# Reading an antibody interface on a bacterial carrier domain

The starting design is an antibody Fv, a pair of heavy and light variable domains, set against a carrier domain-containing protein from Gammaproteobacteria.

Target sequence: MNIATVVNSVIGELTDFEIDRITEQTLISDIHLVSLDYVSIQVALKKELGISIDVNKLPTANLNTIGEFYQFCREASV

Starting design: VH: QVQLQESGPGLVAPSQSLSITCTVSGFSLTSYDVNWVRQPPGKGLEWLGMIYPLGGTEYNSALKSRLSISKDNSKSQVFLKMNSLHTDDTARYYCAREYWFILDYWGQGTTLTVSS VL: DIVLTQSPASLSASVGETVTITCRASGNIYNFLAWYQQKQGKSPQLLVYYASNLADGVPSRFSGSGSGTQYSLKINSLQPEDFGSYYCQHVLTPPYTFGGGTKLEIK

Co-folded model of the target and the binder:
């Protein structure tokens, strides 16, 4: 199971966004995530992949697309 | 440079409707959320609601039945509509840009007085 | 809805003193808390985001701390320009409620 699969699964559970429409170019702002959703993503990434992301870094990471968010998560696994 | 500016009628009679316009510059409404906040004279801040880039909205639970937020992306304008005004709705009304859940830029606000 | 309780409601202090304002949430807000300063007749301005990060241009004498349901704003070496009102806001899920505010008066 990879980062995109885990992240998109949480999005599909928590929002009305159709996850089969998600591409790496999908704008994060279009998904309507709230802060609590990012906490849920953080928990899921830790549980499924052992990745610890820091949601407090999101405002300074300059993320616009979901693909950029996946990369943010990959960089946290180093 | 990011700017927000509110404009409204100033004075409205009770039971009428309010429409306030927030005109923004320096950023796109397709990329940032906009929130509405009011402050009655001498009182604290009250969150009213917000609009997402794709047009979804969220509202203050107590005011939800009277509020409507909409926007026109091509004109860089966000609209706050409130029905069935009371004198208790007298306040300064602000719009603010939200980025990653933070209200980082605020307008100067516009005063609404609800009086006969 | 999450309720934020600020204390004190008002506070007087002298220039050079250190003051602390508290904000208590009715449930865990996972550090999704902002602090705003509002000077008389002006719009609110962001001071602190995510409980402890200073917004750009905010003097280092301001600091935020806390976790869970309890948060604080501290102002070291109070300056004349620091008088005004201070508000906390949670940003966990809508509605994004504010605390009741703290009016800071300089002696």
């Amino acid at each position: 199971m990879n980062i995109a699969t885990v992240v998109n699964s949480v999005i599909g559970e928590l929002t009305d966004f159709e996850i089969d429409r998600i591409t790496e170019q999908t704008l994060i702002s279009d998904i309507h995530l709230v802060s609590l959703d990012y906490v849920s993503i953080q928990v899921a990434l830790k549980k499924e992949l052992g990745i610890s992301i820091d949601v407090n870094k999101l405002p300074t990471a300059n993320l616009n697309t979901i693909g950029e968010f996946y990369q943010f998560c990959r960089e946290a696994s180093v | 440079q990011v700017q927000l500016q509110e404009s409204g009628p100033g004075l409205v009679a009770p039971s009428q409707s309010l429409s306030i316009t927030c005109t923004v510059s320096g950023f796109s409404l397709t990329s940032y959320d906009v929130n509405w906040v009011r402050q009655p004279p001498g009182k604290g801040l009250e969150w009213l609601g917000m609009i997402y880039p794709l047009g979804g909205t969220e509202y203050n639970s107590a005011l939800k039945s009277r509020l409507s937020i909409s926007k026109d992306n091509s004109k860089s304008q966000v609209f706050l509509k409130m029905n069935s005004l009371h004198t208790d709705d007298t306040a300064r009304y602000y719009c603010a840009r939200e980025y990653w859940f933070i209200l980082d830029y605020w307008g100067q606000g516009t005063t609404l007085t609800v009086s006969s | 809805d999450i309720v934020l309780t600020q204390s004190p409601a008002s506070l007087s202090a002298s220039v050079g003193e250190t003051v602390t304002i508290t904000c208590r949430a009715s449930g865990n807000i996972y550090n999704f808390l902002a602090w705003y300063q509002q000077k008389q007749g002006k719009s609110p301005q962001l001071l602190v985001y995510y409980a402890s990060n200073l917004a750009d241009g905010v003097p280092s004498r301001f600091s935020g701390s806390g976790s869970g349901t309890q948060y604080s704003l501290k102002i070291n070496s109070l300056q004349p320009e620091d008088f005004g009102s201070y508000y906390c806001q949670h940003v966990l899920t809508p509605p994004y409620t504010f605390g009741g505010g703290t009016k800071l008066e300089i002696k």

All structures here are predictions, and every verdict on binding is computed from them rather than measured. Binder residues carry the prefix H: (heavy chain) or L: (light chain), so names without a colon, such as H32 and L33, belong to the target. Numbering is sequential along each chain and follows no antibody scheme.

CDR-H2 lies along the target's S29, D30 and H32. In CDR-H3, H:Y99 meets P59, H:W100 covers I28, Y38, L58 and P59, and H:F101 lies against L33, V34, S35 and Y38. The light chain brings aromatic rings to V39, V55, N56 and P59, while the CDR-L3 backbone hydrogen-bonds to the helical residues S35 and L36. Each trial is compared with the working design, the best one so far.

## Trial 1: L:V91I

L:V91, in CDR-L3, hydrogen-bonds to S35 through its backbone. Relative to the starting design, L:V91I is predicted to strengthen the association with the target, and it is carried forward.

Isoleucine keeps the backbone bond and adds no target contact, while L:T93 loses touch with L36. The contacts do not explain the gain, though the extra carbon might improve packing within the antibody.

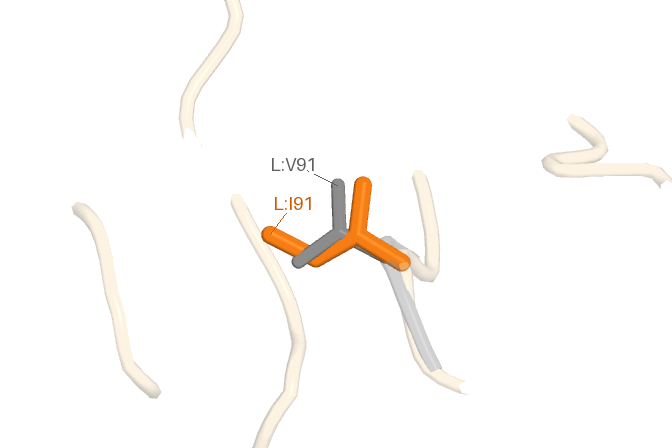
L:V91I, with no target residue near enough to draw; close-ups show the old side chain in gray, the new one in orange and target residues in blue. Dashes in these pictures mark polar contacts in a single prediction; a bond that most other predictions lack is treated as absent in the text.

## Trial 2: H:Y52H, L:Y30W and L:Y49S

Three tyrosines change: H:Y52 rests on H32, L:Y30 on V39, and the framework residue L:Y49 on P59. Predicted affinity shows no real departure from the working design, which stays in place.

The histidine still meets H32 and the tryptophan still meets V39. Serine makes no lasting contact, and H:I102 also leaves P59. Perhaps one ring can stand in for another at the first two sites, though a gain could be masking a loss.

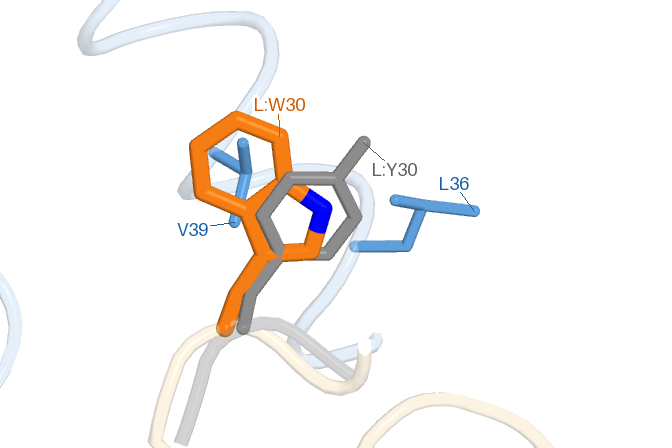
L:Y30W beside target residues L36 and V39.

## Trial 3: H:P53S, L:F32W and L:Y96F

H:P53 touches S29, L:F32 sits among S35, V39 and V55, and L:Y96 grazes V34. The computed affinity with these swaps trails that of the working design by a wide margin, and they are dropped.

The prediction finds no reliable placement for the binder, so there are no new contacts to read. Tryptophan may be too bulky for the space around L:F32, but any of the three swaps could be responsible.

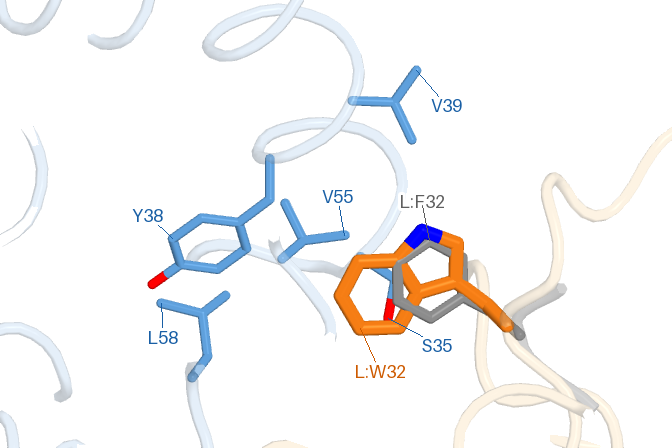
L:F32W with target residues S35, Y38, V39, V55 and L58.

## Trial 4: H:L54A

H:L54, in CDR-H2, leans on D30. With H:L54A, the model suggests the binder may well bind less avidly, so leucine stays.

Alanine only brushes D30 and H32. A lone methyl group is probably too short to cover this edge of the site.

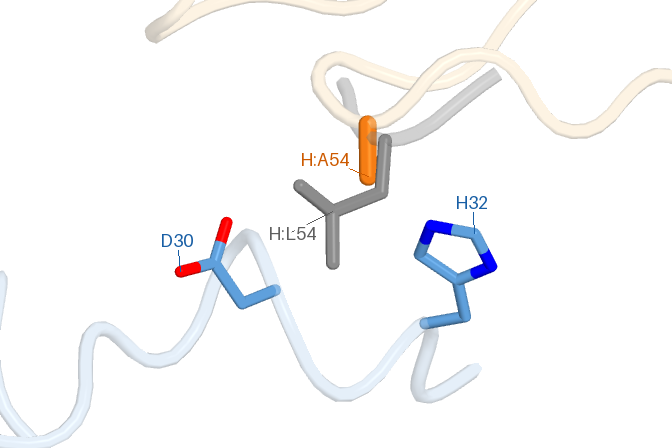
H:L54A near target residues D30 and H32.

## Trial 5: H:Y52W, H:L54K and H:F101W

H:Y52 contacts H32, H:L54 contacts D30, and H:F101 now rests on S35 and Y38. With these swaps, affinity is expected to increase, and all three enter the working design.

H:W52 and H:K54 keep their predecessors' partners, with lysine putting a positive charge near the acidic D30. H:W101 retains S35 and Y38 and extends to V55, L58 and P59. Burying this hydrophobic patch under a larger ring is a plausible source of the gain, although the trial cannot divide the credit.

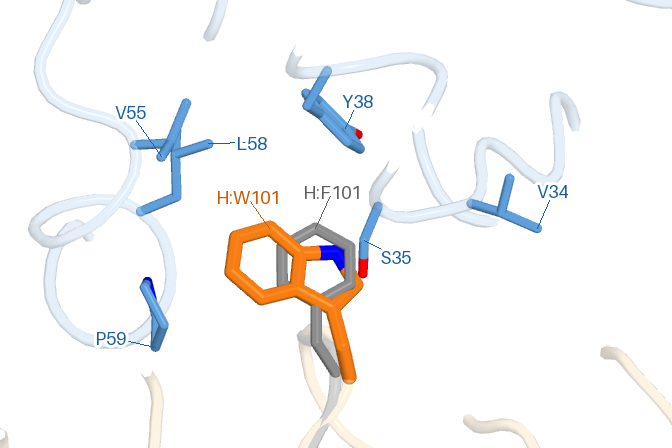
H:F101W with target residues V34, S35, Y38, V55, L58 and P59.

## Trial 6: L:Y30R

L:Y30, in CDR-L1, now covers both L36 and V39. Changing it to arginine loosens the binder's predicted hold, and tyrosine is retained.

Arginine reaches V39 but not L36, and L:L92 stops packing against S35. A salt bridge appears between H:K54 and D30, yet the design still falls behind. Two aliphatic target side chains probably suit a broad ring better than a flexible, charged partner.

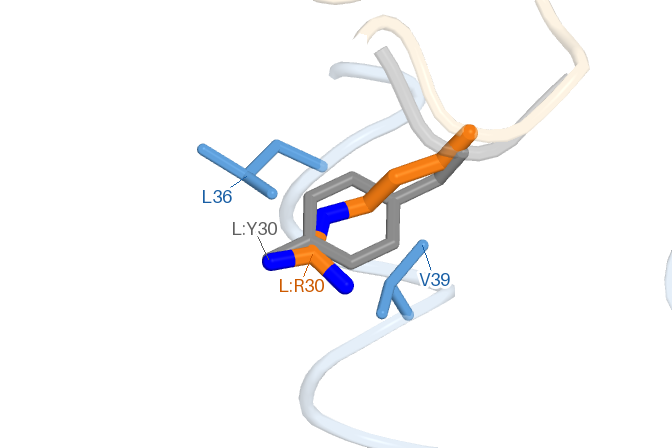
L:Y30R beside target residues L36 and V39.

## Trial 7: H:P53V and H:E98Q

H:P53 by now only skims S29, and H:E98, in CDR-H3, has no consistent target contact. Relative to the working design, the pair is predicted to strengthen the association greatly, and both swaps are adopted.

Valine settles against S29, glutamine remains out of steady contact, and L:L92 loses its packing on S35. Replacing proline may let CDR-H2 fit more closely, and removing a negative charge may help against an acidic target. Neither swap is tested alone, and the small contact changes do not account for so large a gain.

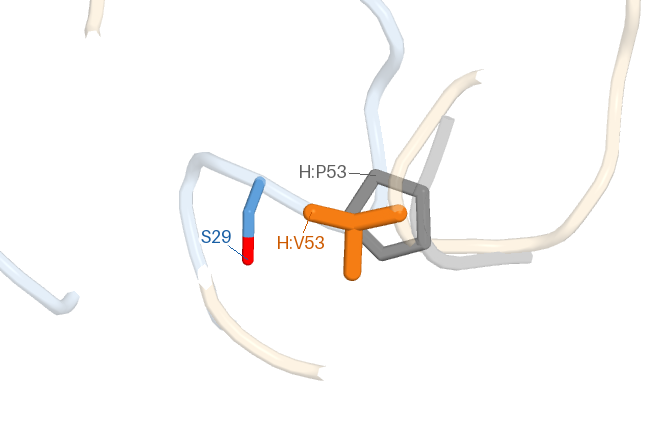
H:P53V next to target residue S29.

## Trial 8: H:W52V, L:Y50F and L:L92Q

H:W52 spans H32, L33 and V34, and L:Y50, in CDR-L2, lies on V55 and N56. L:L92 packs against L36 and forms backbone-to-backbone hydrogen bonds with S35 and L36. Modelled affinity is about level with the working design, so none of the swaps is kept.

Valine touches only H32, while phenylalanine preserves both tyrosine contacts. Glutamine keeps the packing and the bond to L36 but loses the bond to S35, and L:T93 picks up V34. Unless opposing effects cancel, neither the large ring of H:W52 nor the hydroxyl of L:Y50 seems essential.

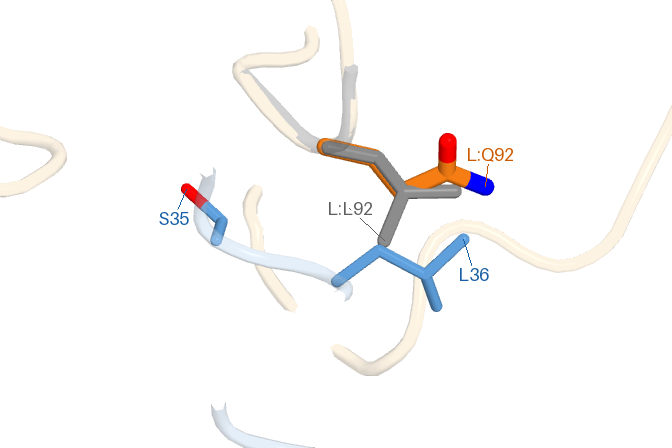
L:L92Q with target residues S35 and L36.

## Trial 9: H:K54Y, H:W101I and L:Y50V

H:K54 touches D30 and H32, H:W101 bridges S35, Y38, V55, L58 and P59, and L:Y50 covers V55 and N56. The affinity computed for this combination falls far below that of the working design, and it is discarded.

H:Y54 keeps only H32, H:I101 keeps only P59, and L:V50 trades V55 for P59. Although L:L92 regains S35, H:W52 loses H32, H:V53 loses S29 and H:Y99 loses P59. Shrinking two aromatics likely uncovers the hydrophobic patch, but the change at H:K54 may contribute too.

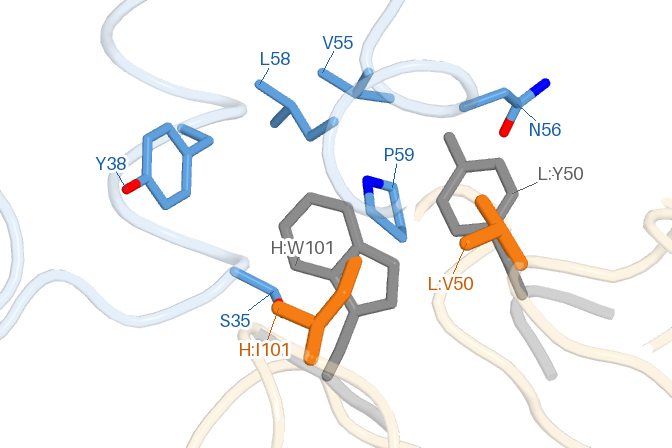
H:W101I and L:Y50V with target residues S35, Y38, V55, N56, L58 and P59.

## Trial 10: L:Y50E and L:P94I

L:Y50 rests on V55 and N56, while L:P94, in CDR-L3, makes glancing contact with V34. With these swaps, the binder is predicted to bind far less avidly, and the working design stands.

Glutamate meets only N56, and isoleucine is as marginal at V34 as proline. L:N53 loses its hydrogen bond to N56, and L:Y30 leaves L36 as L:T93 reaches it. A carboxylate is probably a poor substitute for a ring beside V55, though L:P94I may share the blame.

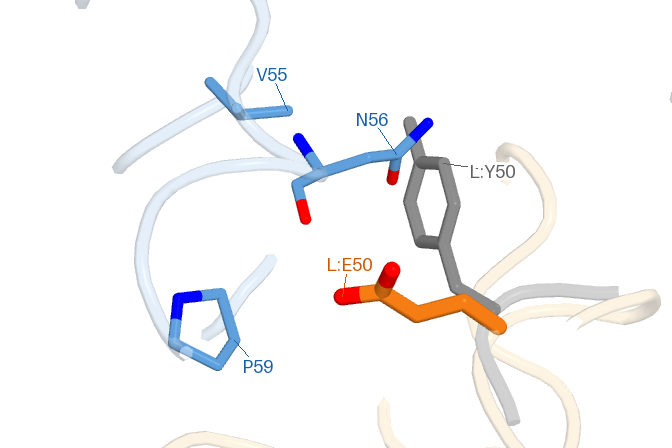
L:Y50E with target residues V55, N56 and P59.

## Trial 11: L:Y50N

Here the tyrosine over V55 and N56 is the only residue changed. With L:Y50N, affinity is expected to decrease, so the swap is set aside.

Asparagine packs against N56 and hydrogen-bonds to its backbone, but the V55 contact and the bond from L:N53 to N56 both disappear. The new polar bond apparently cannot repay those losses.

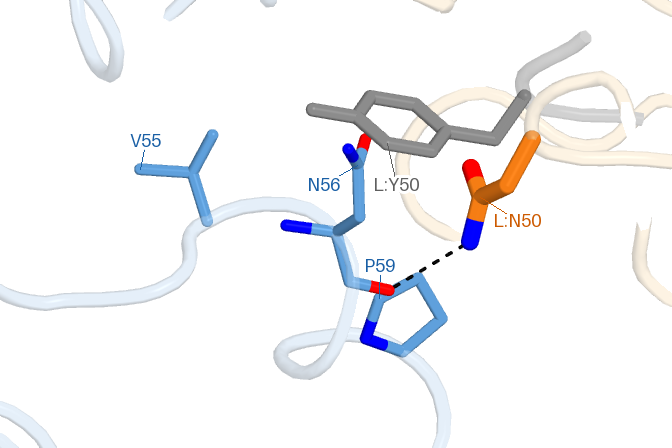
L:Y50N with target residues V55, N56 and P59.

## Trial 12: H:K54L and L:Y50L

Leucine replaces both H:K54, against D30 and H32, and L:Y50, against V55 and N56. The modelled hold on the target becomes much looser, and neither swap is carried forward.

H:L54 keeps both contacts but offers D30 no complementary charge. L:L50 touches only N56, which suggests that hydrophobicity alone cannot replace the reach of a flat ring. The two effects cannot be separated here.

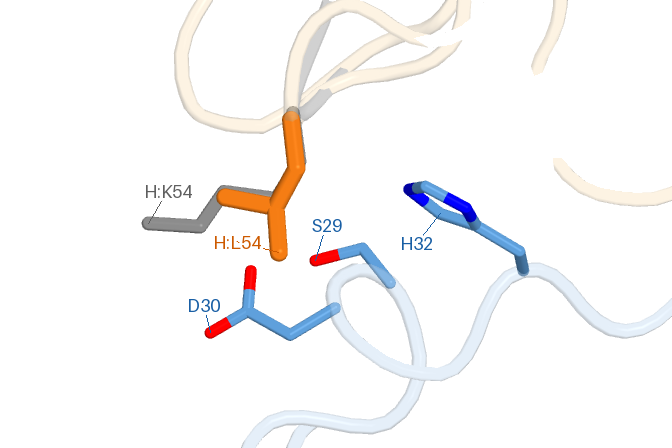
H:K54L with target residues S29, D30 and H32.

## Trial 13: H:W52Y

H:W52 lies across the target loop formed by H32, L33 and V34. Restoring tyrosine is predicted to leave the association essentially unaltered, and the working design keeps tryptophan.

Tyrosine meets H32 and V34 but not L33, and L:Y30 loses L36. H32 is the contact shared by every residue tried here, and wider coverage seems to add little. By inference, the gain in trial 5 owes more to the other two swaps.

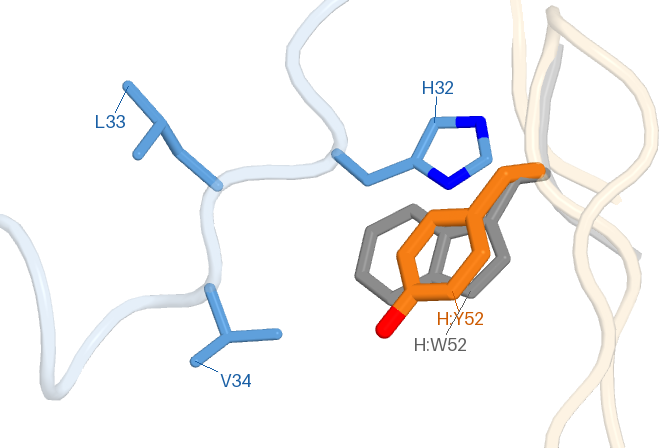
H:W52Y with target residues H32, L33 and V34.

## Trial 14: L:Y50V

Valine again replaces the ring over V55 and N56, this time as a single swap. Computed affinity declines steeply from the working design, so tyrosine remains.

Valine touches only N56, and the hydrogen bond from L:N53 to N56 is lost. This swap could by itself explain much of the drop in trial 9. Every non-aromatic residue tried here loses V55 while phenylalanine keeps it, pointing to the ring as the useful feature.

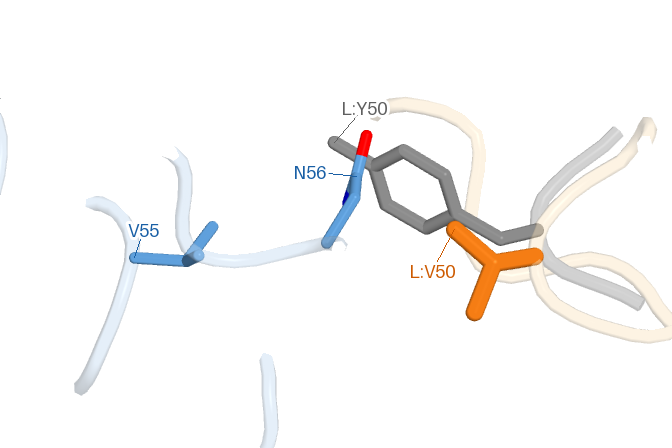
L:Y50V with target residues V55 and N56.

## Trial 15: L:P94G

L:P94 sits at the fringe of the site, just brushing V34. The predicted affinity with L:P94G roughly equals that of the working design, which is left unchanged.

Glycine makes no persistent target contact, so the proline's light touch probably contributes little.

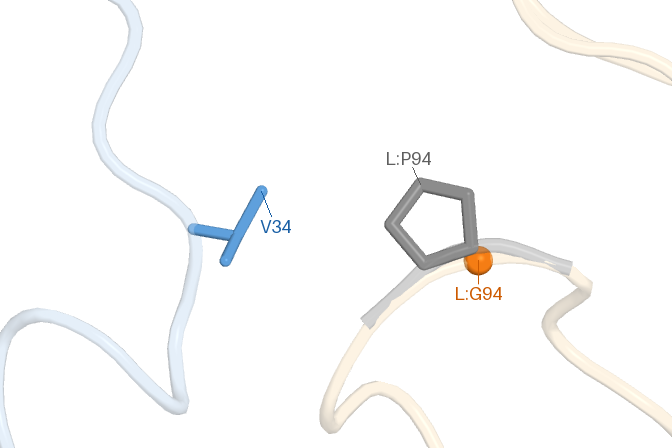
L:P94G near target residue V34.

## What this target wants from a binder

The best design overall comes from trial 7 and is predicted to bind far better than the start, with a confidently modelled interface. It carries H:Y52W, H:P53V, H:L54K, H:E98Q, H:F101W and L:V91I.

Final design: VH: QVQLQESGPGLVAPSQSLSITCTVSGFSLTSYDVNWVRQPPGKGLEWLGMIWVKGGTEYNSALKSRLSISKDNSKSQVFLKMNSLHTDDTARYYCARQYWWILDYWGQGTTLTVSS VL: DIVLTQSPASLSASVGETVTITCRASGNIYNFLAWYQQKQGKSPQLLVYYASNLADGVPSRFSGSGSGTQYSLKINSLQPEDFGSYYCQHILTPPYTFGGGTKLEIK

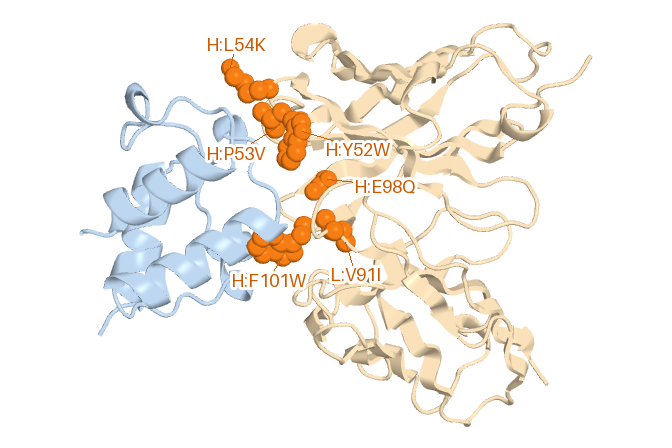
The whole final complex, with the target in pale blue, the binder in pale orange and the side chains that differ from the start as orange spheres.

The predictions favor aromatic cover for the target's hydrophobic helical surfaces. H:W100 and H:W101 lie over Y38, L58 and P59, with H:Y99 and H:I102 also meeting P59. L:Y30 covers L36 and V39, and L:F32 meets S35 and V39. The best-supported requirement is a ring at light position 50, tyrosine or probably phenylalanine, spanning V55 and N56.

Hydrogen bonds from L:N53 to N56, and from the CDR-L3 backbone to S35 and L36, complete the site, with isoleucine preferred to valine at light position 91. Near S29 and D30, the models favor H:V53 and the long, positive H:K54, together with a neutral H:Q98, although each was gained in combination with other swaps. Heavy position 52 accepts several side chains, and light position 94 tolerates glycine.

The predictions argue against non-aromatic residues at light position 50, arginine at light position 30 and alanine at heavy position 54. L:F32W and H:W101I also call for caution, though each appears only within a group of swaps predicted to bind much worse.